The surface in question on HigA, an antitoxin from Haemophilus influenzae, is made of short stretches of helix and the loops beside them. It mixes leucines, alanines and glycines with polar and charged side chains, and the binder being fitted to it is a 112-residue nanobody. Every structure and binding outcome here is a prediction, with no laboratory measurement behind it.

The target sequence: MEKLEFISLENLKQDLIAQDPTFETRLVVHKQQQAIVQQLKADRLAKQLTQQDIANLTGIKTQNISRLERGMVIPKADTLIRYAQALGGTFQYVPA

The starting nanobody: EVQLVESGGGLVQAGGSLRLSCVASGIISSLNTMAWYRQPPGNERDWVATILGDTLNYADSVKGRFTVSRDNAKNTLYLQMNSLEPEDTATYYCWDAARSIWGQGTLVTVSS

The two are predicted to dock like this:
């Protein structure tokens, strides 16, 4: 007889960490990358810029700006730096 | 506060040249992220060219004919327009992307 089993998201995460010790690090990196992208998107929107405006400023295709903002691609450092430059910003390492 | 003022527009015959200037007033340490746009009569605004740090990007329609440059000492962005065609007729705007500021525009008319 099949038993219906409910697995919480936290339990699934712990199972994946046990199977692959790099998983937790990869998840943290992914969340940080998406947080950076969402900050860039928020600044774009605050400046009333379209994705096409970013594309024109950076030379990145509009489709790739869209995929980046929707979390559909792993952001490359070059892409993030050029996006930030288009907004008049920079990236900075802040030591502890 | 930063303001952008374009100048250098006018009437020119096809094949001619014009140089547009965009002077930034106020406190600006650099013109690192600037663009030129144009709006042909009765049409939407079109992107023309971008300066992003030391990188220049141009719309395909103007590559090889238009050149962007800047003079940070004068707080001025330039657009050199050569081999002008009637299709280049538009109001030209400079834009500071970082501050989301547009200039007032300068009219360029290219007659055949």
């Amino acid at each position: 007889m099949e038993k219906l089993e409910f697995i919480s998201l936290e339990n699934l995460k712990q199972d994946l960490i046990a199977q692959d010790p790099t998983f937790e690090t990869r998840l943290v990196v992914h969340k940080q990358q998406q947080a950076i992208v969402q900050q860039l998107k928020a600044d774009r929107l605050a400046k009333q810029l379209t994705q096409q405006d970013i594309a024109n400023l950076t030379g990145i295709k509009t489709q790739n700006i869209s995929r980046l903002e929707r979390g559909m691609v792993i952001p490359k450092a070059d892409t993030l730096i050029r996006y930030a430059q288009a907004l008049g910003g920079t990236f900075q390492y802040v030591p502890a | 506060e930063v303001q952008l003022v374009e100048s250098g527009g006018g009437l020119v015959q096809a094949g001619g040249s014009l140089r547009l200037s965009c002077v930034a007033s106020g406190i600006i340490s650099s013109l690192n992220t600037m663009a030129w746009y144009r709006q042909p009569p009765g049409n939407e605004r079109d992107w023309v060219a971008t300066i992003l740090g030391d990188t220049l990007n141009y719309a395909d329609s103007v590559k090889g004919r238009f050149t962007v440059s800047r003079d940070n000492a004068k707080n001025t962005l330039y657009l050199q327009m050569n081999s002008l065609e009637p299709e280049d007729t538009a109001t030209y705007y400079c834009w500071d992307a970082a501050r989301s500021i547009w200039g007032q525009g300068t009219l360029v008319t290219v007659s055949s």

Residues are numbered sequentially along each chain, without an antibody numbering scheme. The mutations fall in the nanobody's three binding loops, CDR1, CDR2 and CDR3. Each mutant is made from the running best and compared with it, beginning with the starting nanobody, which the model cannot place on HigA with confidence.

The first mutant, L31I/T33A/A97V/S100N, underperforms in silico. In CDR1 it exchanges a leucine for its isomer and removes a threonine hydroxyl, while in CDR3 it enlarges two small side chains. Neither parent nor mutant has a reliable position on the target, so contacts cannot explain the loss.

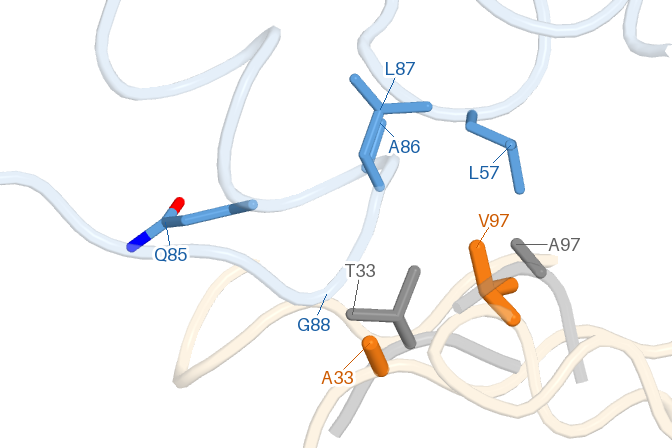
A97V and T33A near target Leu57 and Gln85 through Gly88, with old side chains in gray, new ones in orange and target residues in blue. Here and below, any dashes link polar atoms that lie close in one sampled model; the text goes by what most predictions agree on, which may be fewer bonds.

L52I, in CDR2, is predicted to be harmful. Isoleucine is as greasy as leucine but branches closer to the backbone, which changes the space it needs. With the complex still uncertain, there is no telling whether that difference matters at the interface.

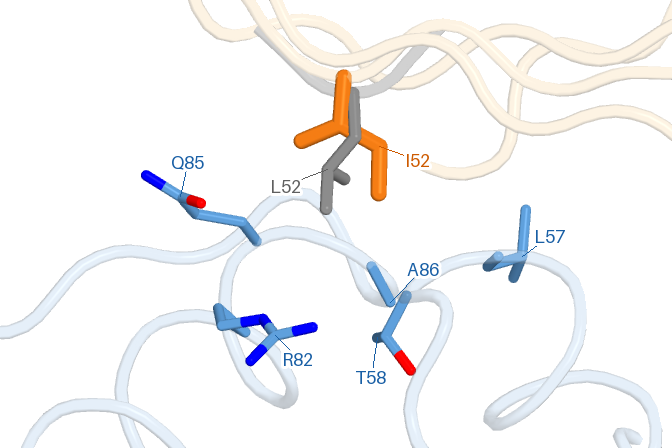
L52I, shown with target Thr58, Arg82, Gln85 and Ala86.

With T50S/S100F, predicted affinity decreases. The mutant trims a methyl group from CDR2 and puts an aromatic ring in place of a small polar group in CDR3. No convincing binding mode emerges, and the effects of the two mutations cannot be separated.

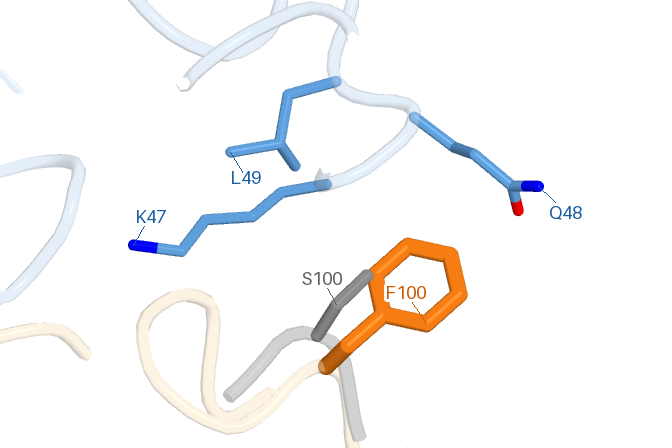
S100F beside target Lys47, Gln48 and Leu49.

T50R/L52F is less likely to bind, by the model. Both mutations add bulk to CDR2, one as a long, positively charged side chain and the other as a ring. The nanobody's placement remains unsettled, leaving no contacts to interpret.

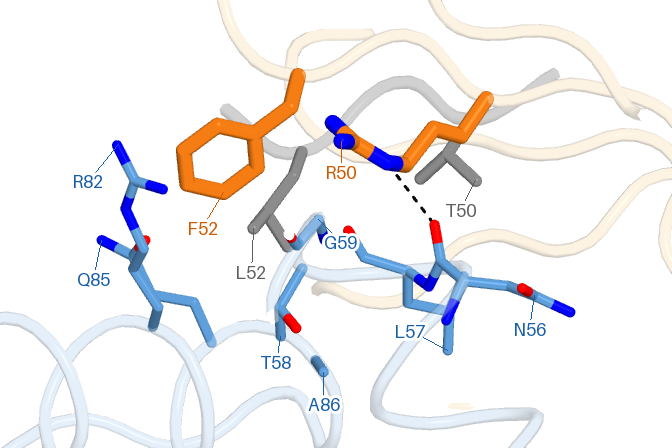
T50R and L52F with target Asn56 through Gly59, Gln85 and Ala86.

A97S, in CDR3, outperforms the starting nanobody in silico by a wide margin and becomes the running best. One added hydroxyl is enough for the model to settle on a binding mode, in which binder Ser97 just grazes target Gln85, Ala86, Leu87 and Gly88. Such light contact does not explain so large a gain. The serine may favor a useful loop shape, though that is only an inference.

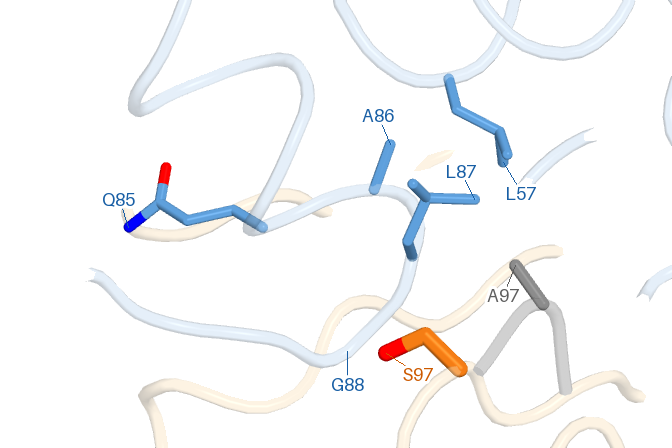
A97S alongside target Leu57 and Gln85 through Gly88.

Predicted affinity decreases with S97F. Where the serine brushed target Gln85 through Gly88, the phenylalanine lies against target Leu9, Leu12, Phe23 and Leu27, and the nanobody docks differently. A plausible reading is that the ring fits poorly at the earlier site and finds a greasy patch elsewhere. Good packing around one residue does not guarantee a better complex.

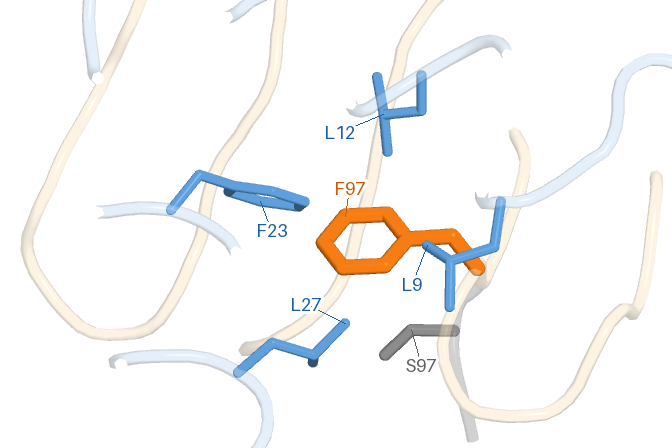
S97F with target Leu9, Leu12, Phe23 and Leu27, the old binder laid onto the new pose.

L52A/N57Y/S97H/S100A is predicted to be very harmful. In the running best, binder Leu52 rests against target Thr58, Gln85 and Ala86. The other three binder residues make only glancing contact: Asn57 with target Asn56 through Gly59, Ser97 with target Gln85 through Gly88, and Ser100 with target Lys47. The mutant can no longer be placed reliably. Lost leucine packing or crowding by the new rings could be responsible, but four simultaneous changes leave the cause open.

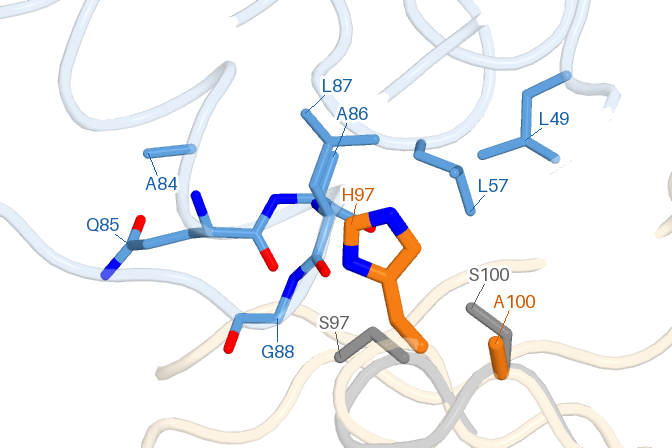
S97H and S100A laid onto the earlier design's pose, with target Leu49, Leu57 and Ala84 through Gly88.

By the model, T50S/L52G/N57Y/S97A is far less likely to bind. Before the change, binder Thr50 hydrogen-bonds to the backbone of target Asn56 and leans on target Leu57; afterward there is no dependable complex. The mutant also deletes the packing side chain at binder position 52, puts a ring at 57 and undoes A97S. That reversal is a natural suspect, although it is not isolated here.

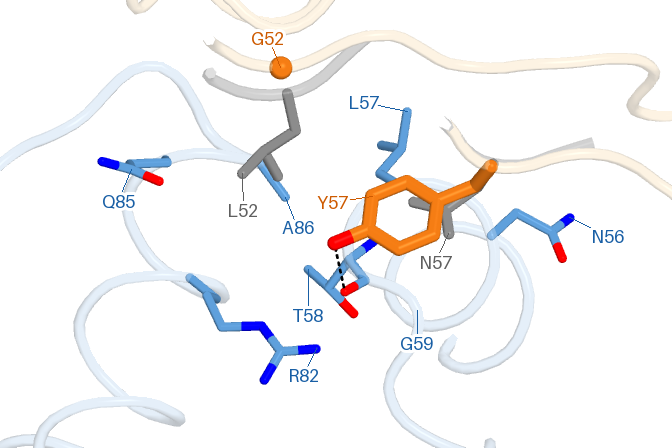
N57Y and L52G near target Asn56 through Gly59, Gln85 and Ala86.

L52D/N57T underperforms badly in silico. The packing of binder Leu52 and the light touch of binder Asn57 give way to an uncertain placement. Aspartate brings a negative charge to a spot where a hydrocarbon met target Thr58, Gln85 and Ala86, and shielding a charge from water is costly. That could account for the loss, though the threonine may contribute.

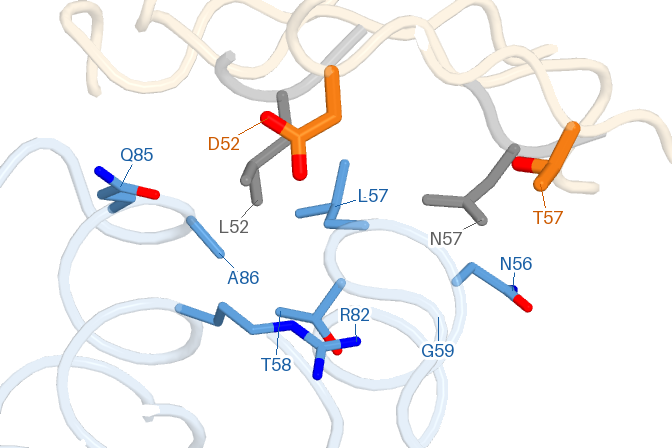
L52D and N57T with target Asn56 through Gly59, Arg82, Gln85 and Ala86.

The CDR3 mutation S100V is predicted to be harmful. Binder Ser100 only just reaches target Lys47, and valine keeps no consistent contact with HigA at all. A branched, nonpolar side chain may suit the neighborhood of a lysine less well than a small polar one does.

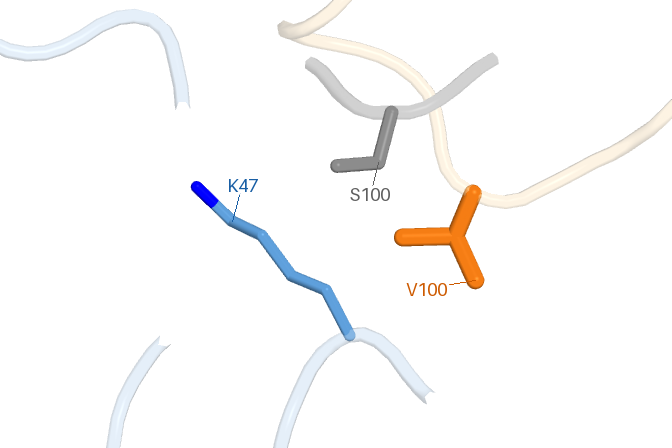
S100V and target Lys47.

Predicted affinity decreases sharply with T50Y. The threonine's hydrogen bond to the backbone of target Asn56 and its contact with target Leu57 go, along with any well-defined docking. Tyrosine also carries a hydroxyl, but at the far end of a rigid ring. Binder position 50 probably sits too close to the target to hold anything so large.

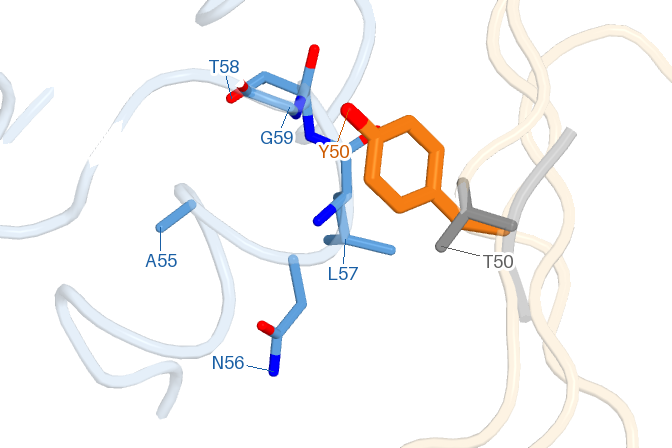
T50Y laid onto the earlier design's pose, beside target Ala55 through Gly59.

L52P underperforms the running best in silico. Proline gives up the leucine's packing against target Thr58, Gln85 and Ala86 and makes no lasting contact of its own. Binder Ser97 gains a hydrogen bond to the backbone of target Gln85, apparently too little to compensate. This single mutation suggests that binder position 52 needs enough reach to meet the target, though proline's constraint on the loop may matter too.

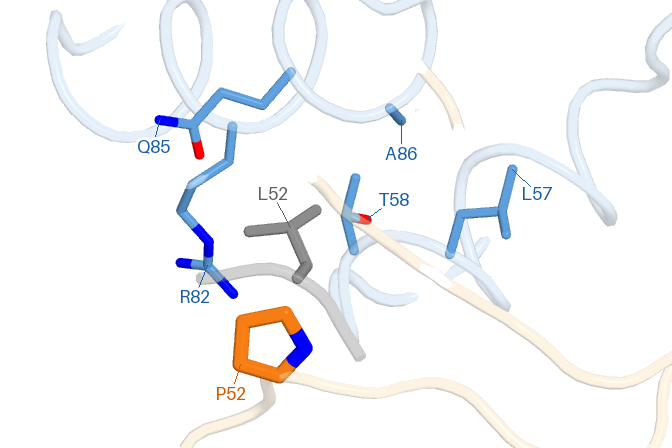
L52P shown with target Thr58, Arg82, Gln85 and Ala86.

T50S/L52M/N57R/A98F is predicted to be helpful, and all four mutations join A97S in the running best. In CDR2, binder Ser50 loses the threonine's hydrogen bond and now only skims target Asn56 and Leu57. Binder Arg57 takes over bonding to the backbone of target Asn56 and lies against target Gly59, while the flexible, nonpolar Met52 covers the same target residues that leucine did.

In CDR3, binder Phe98 settles on target Gly88, where alanine had no regular contact. Nearby, binder Ser97 now packs against target Leu87 and uses its backbone to hydrogen-bond with target Lys47, and binder Ser100 bonds to that lysine's backbone. Both loops appear more closely engaged, but no one mutation can take the credit.

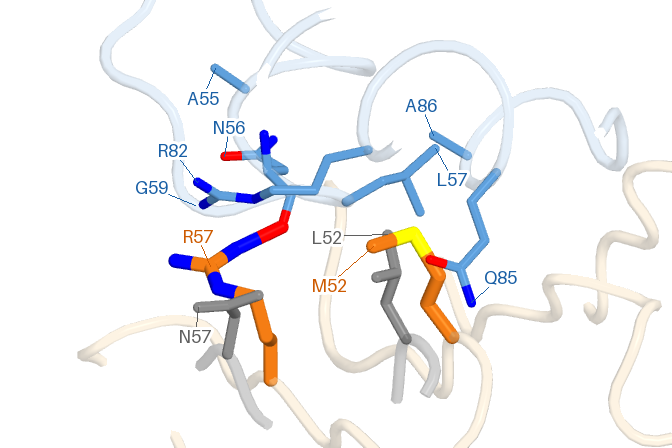
L52M and N57R with target Asn56, Leu57, Gly59, Gln85 and Ala86.

With S97A/F98R, predicted affinity increases, making this the running best. Binder Ala97 retains the packing against target Leu87 and the hydrogen bond to target Lys47, which comes from the binder's backbone and needs no hydroxyl. Binder Arg98 trades the ring's packing for a light touch on target Lys47, Leu87 and Gly88. Elsewhere, binder Arg57 gains contact with target Thr58, and binder Ser100 loses its hydrogen bond. These mixed changes do not clearly explain the gain, but alanine at 97 is evidently workable in this setting.

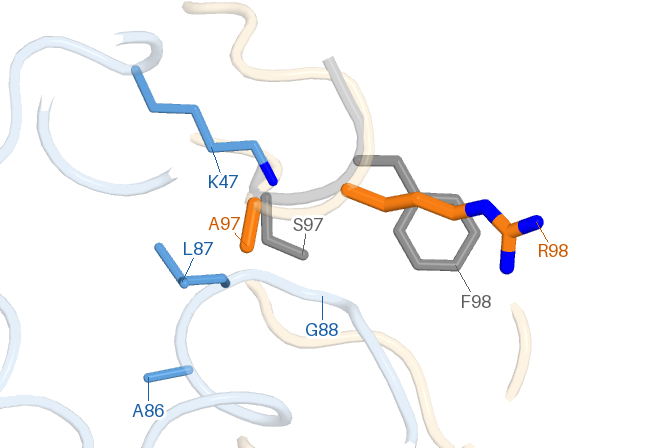
S97A and F98R near target Lys47, Ala86, Leu87 and Gly88.

A97S/S100N is more likely to bind, by the model, and both mutations are carried forward. Binder Ser97 keeps the alanine's contacts with target Lys47 and Leu87 and adds a hydrogen bond to the backbone of target Gly88. Binder Asn100 rests against target Lys47, as the serine before it did. The new bond is an attractive explanation, since glycine leaves its backbone accessible to a short polar side chain, but the asparagine may share in the gain.

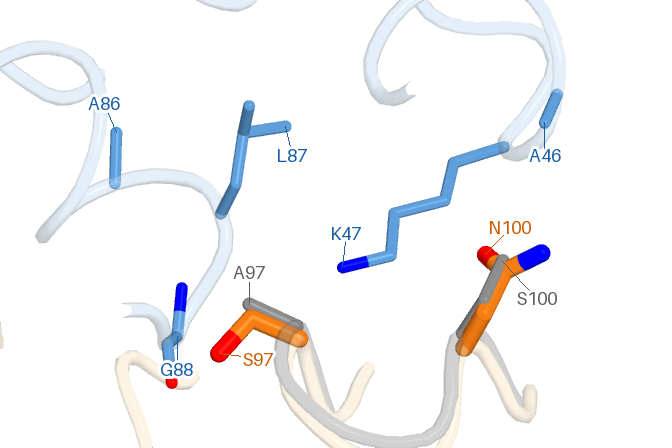
A97S and S100N with target Ala46, Lys47 and Ala86 through Gly88.

R57K/S97I brings a large decrease in predicted affinity. Binder Arg57 had bonded to the backbone of target Asn56 while lying along target Thr58 and Gly59, and binder Ser97 had bonded to target Gly88. The mutant has no trustworthy binding mode. Lysine preserves the charge but lacks arginine's flat, hydrogen-bonding head, and isoleucine replaces a hydroxyl with branched bulk. Either change could upset the fit.

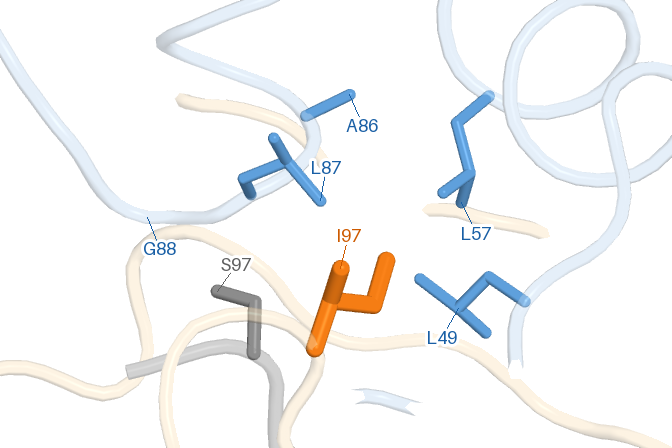
S97I laid onto the earlier design's pose, with target Leu49, Leu57 and Ala86 through Gly88.

N100W is predicted to be strongly harmful. Binder Asn100 sat against target Lys47, and with tryptophan there the model loses confidence in the whole placement. Aromatic rings can pack well against lysines, but this double ring is probably too big for the space available.

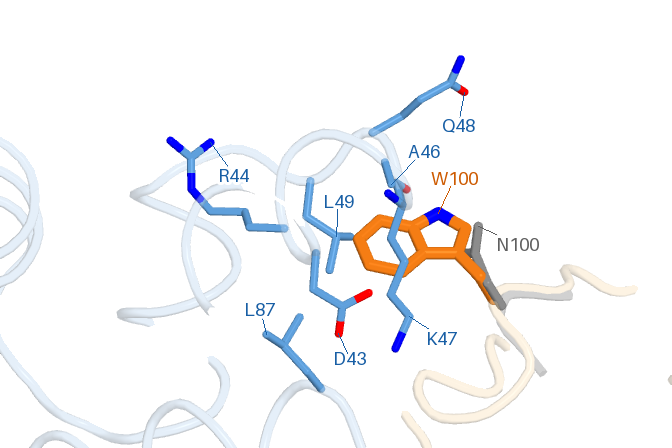
N100W laid onto the earlier design's pose, near target Asp43, Arg44 and Ala46 through Leu49.

R57Y/S97W underperforms heavily in silico. Aromatic rings replace two binder side chains that bonded to the target backbone, at Asn56 and Gly88, and no clear complex remains. Crowding at binder position 97 would fit the earlier result with phenylalanine, though the tyrosine's share is unknown.

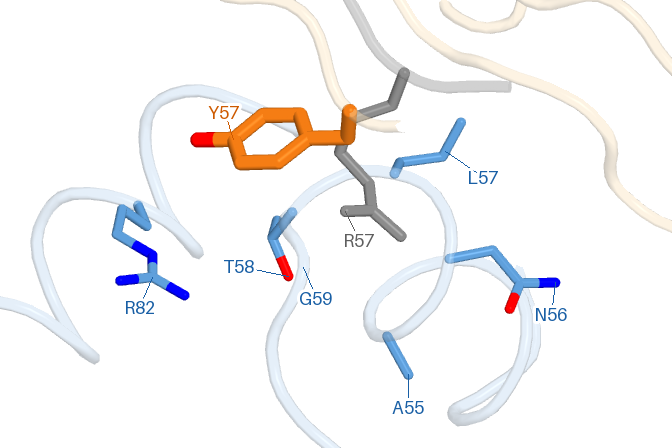
R57Y beside target Ala55 through Gly59 and Arg82.

The best design overall is the one reached with A97S/S100N, which differs from the starting nanobody by T50S/L52M/N57R/A97S/A98R/S100N. It far outperforms the start in silico, and its interface is predicted with confidence.

Its sequence: EVQLVESGGGLVQAGGSLRLSCVASGIISSLNTMAWYRQPPGNERDWVASIMGDTLRYADSVKGRFTVSRDNAKNTLYLQMNSLEPEDTATYYCWDSRRNIWGQGTLVTVSS

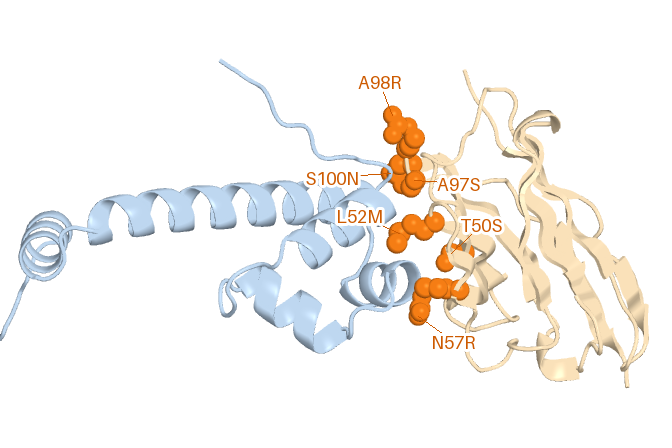
The whole final complex, with the target in pale blue, the binder in pale orange and the side chains that differ from the start as orange spheres.

On this face of HigA, the predictions favor a binder that combines hydrogen bonds to the target's backbone with modest nonpolar packing. In CDR2, that means leucine or methionine at position 52, long enough to cover target Thr58, Gln85 and Ala86. It also means a partner for the backbone of target Asn56, supplied by binder Thr50 or, in the best design, by binder Arg57 with a small serine at 50.

In CDR3, they favor a small residue at 97, with serine able to sit against target Leu87 and bond to both target Lys47 and Gly88. A compact polar residue at 100, serine or asparagine, suits the spot beside that lysine. Position 98 has room for more, and in the final model binder Arg98 both touches target Gly88 and bonds to its backbone.

Several unchanged binder residues complete the modelled interface. Thr33 in CDR1 bonds to the backbone of target Gln85 and touches target Ala86, and Trp95 in CDR3 covers target Leu49 and Leu57. From the framework, Tyr37 hydrogen-bonds to target Asp53 and Trp47 lies against target Asn56. None was mutated alone, so their preferences remain untested.

The clearest things to avoid are tyrosine at binder position 50, proline at 52, phenylalanine at 97, and valine or tryptophan at 100, each predicted to be harmful on its own. Combined mutants also argue, less directly, against tiny or acidic residues at 52, tyrosine at 57 and other bulky side chains at 97.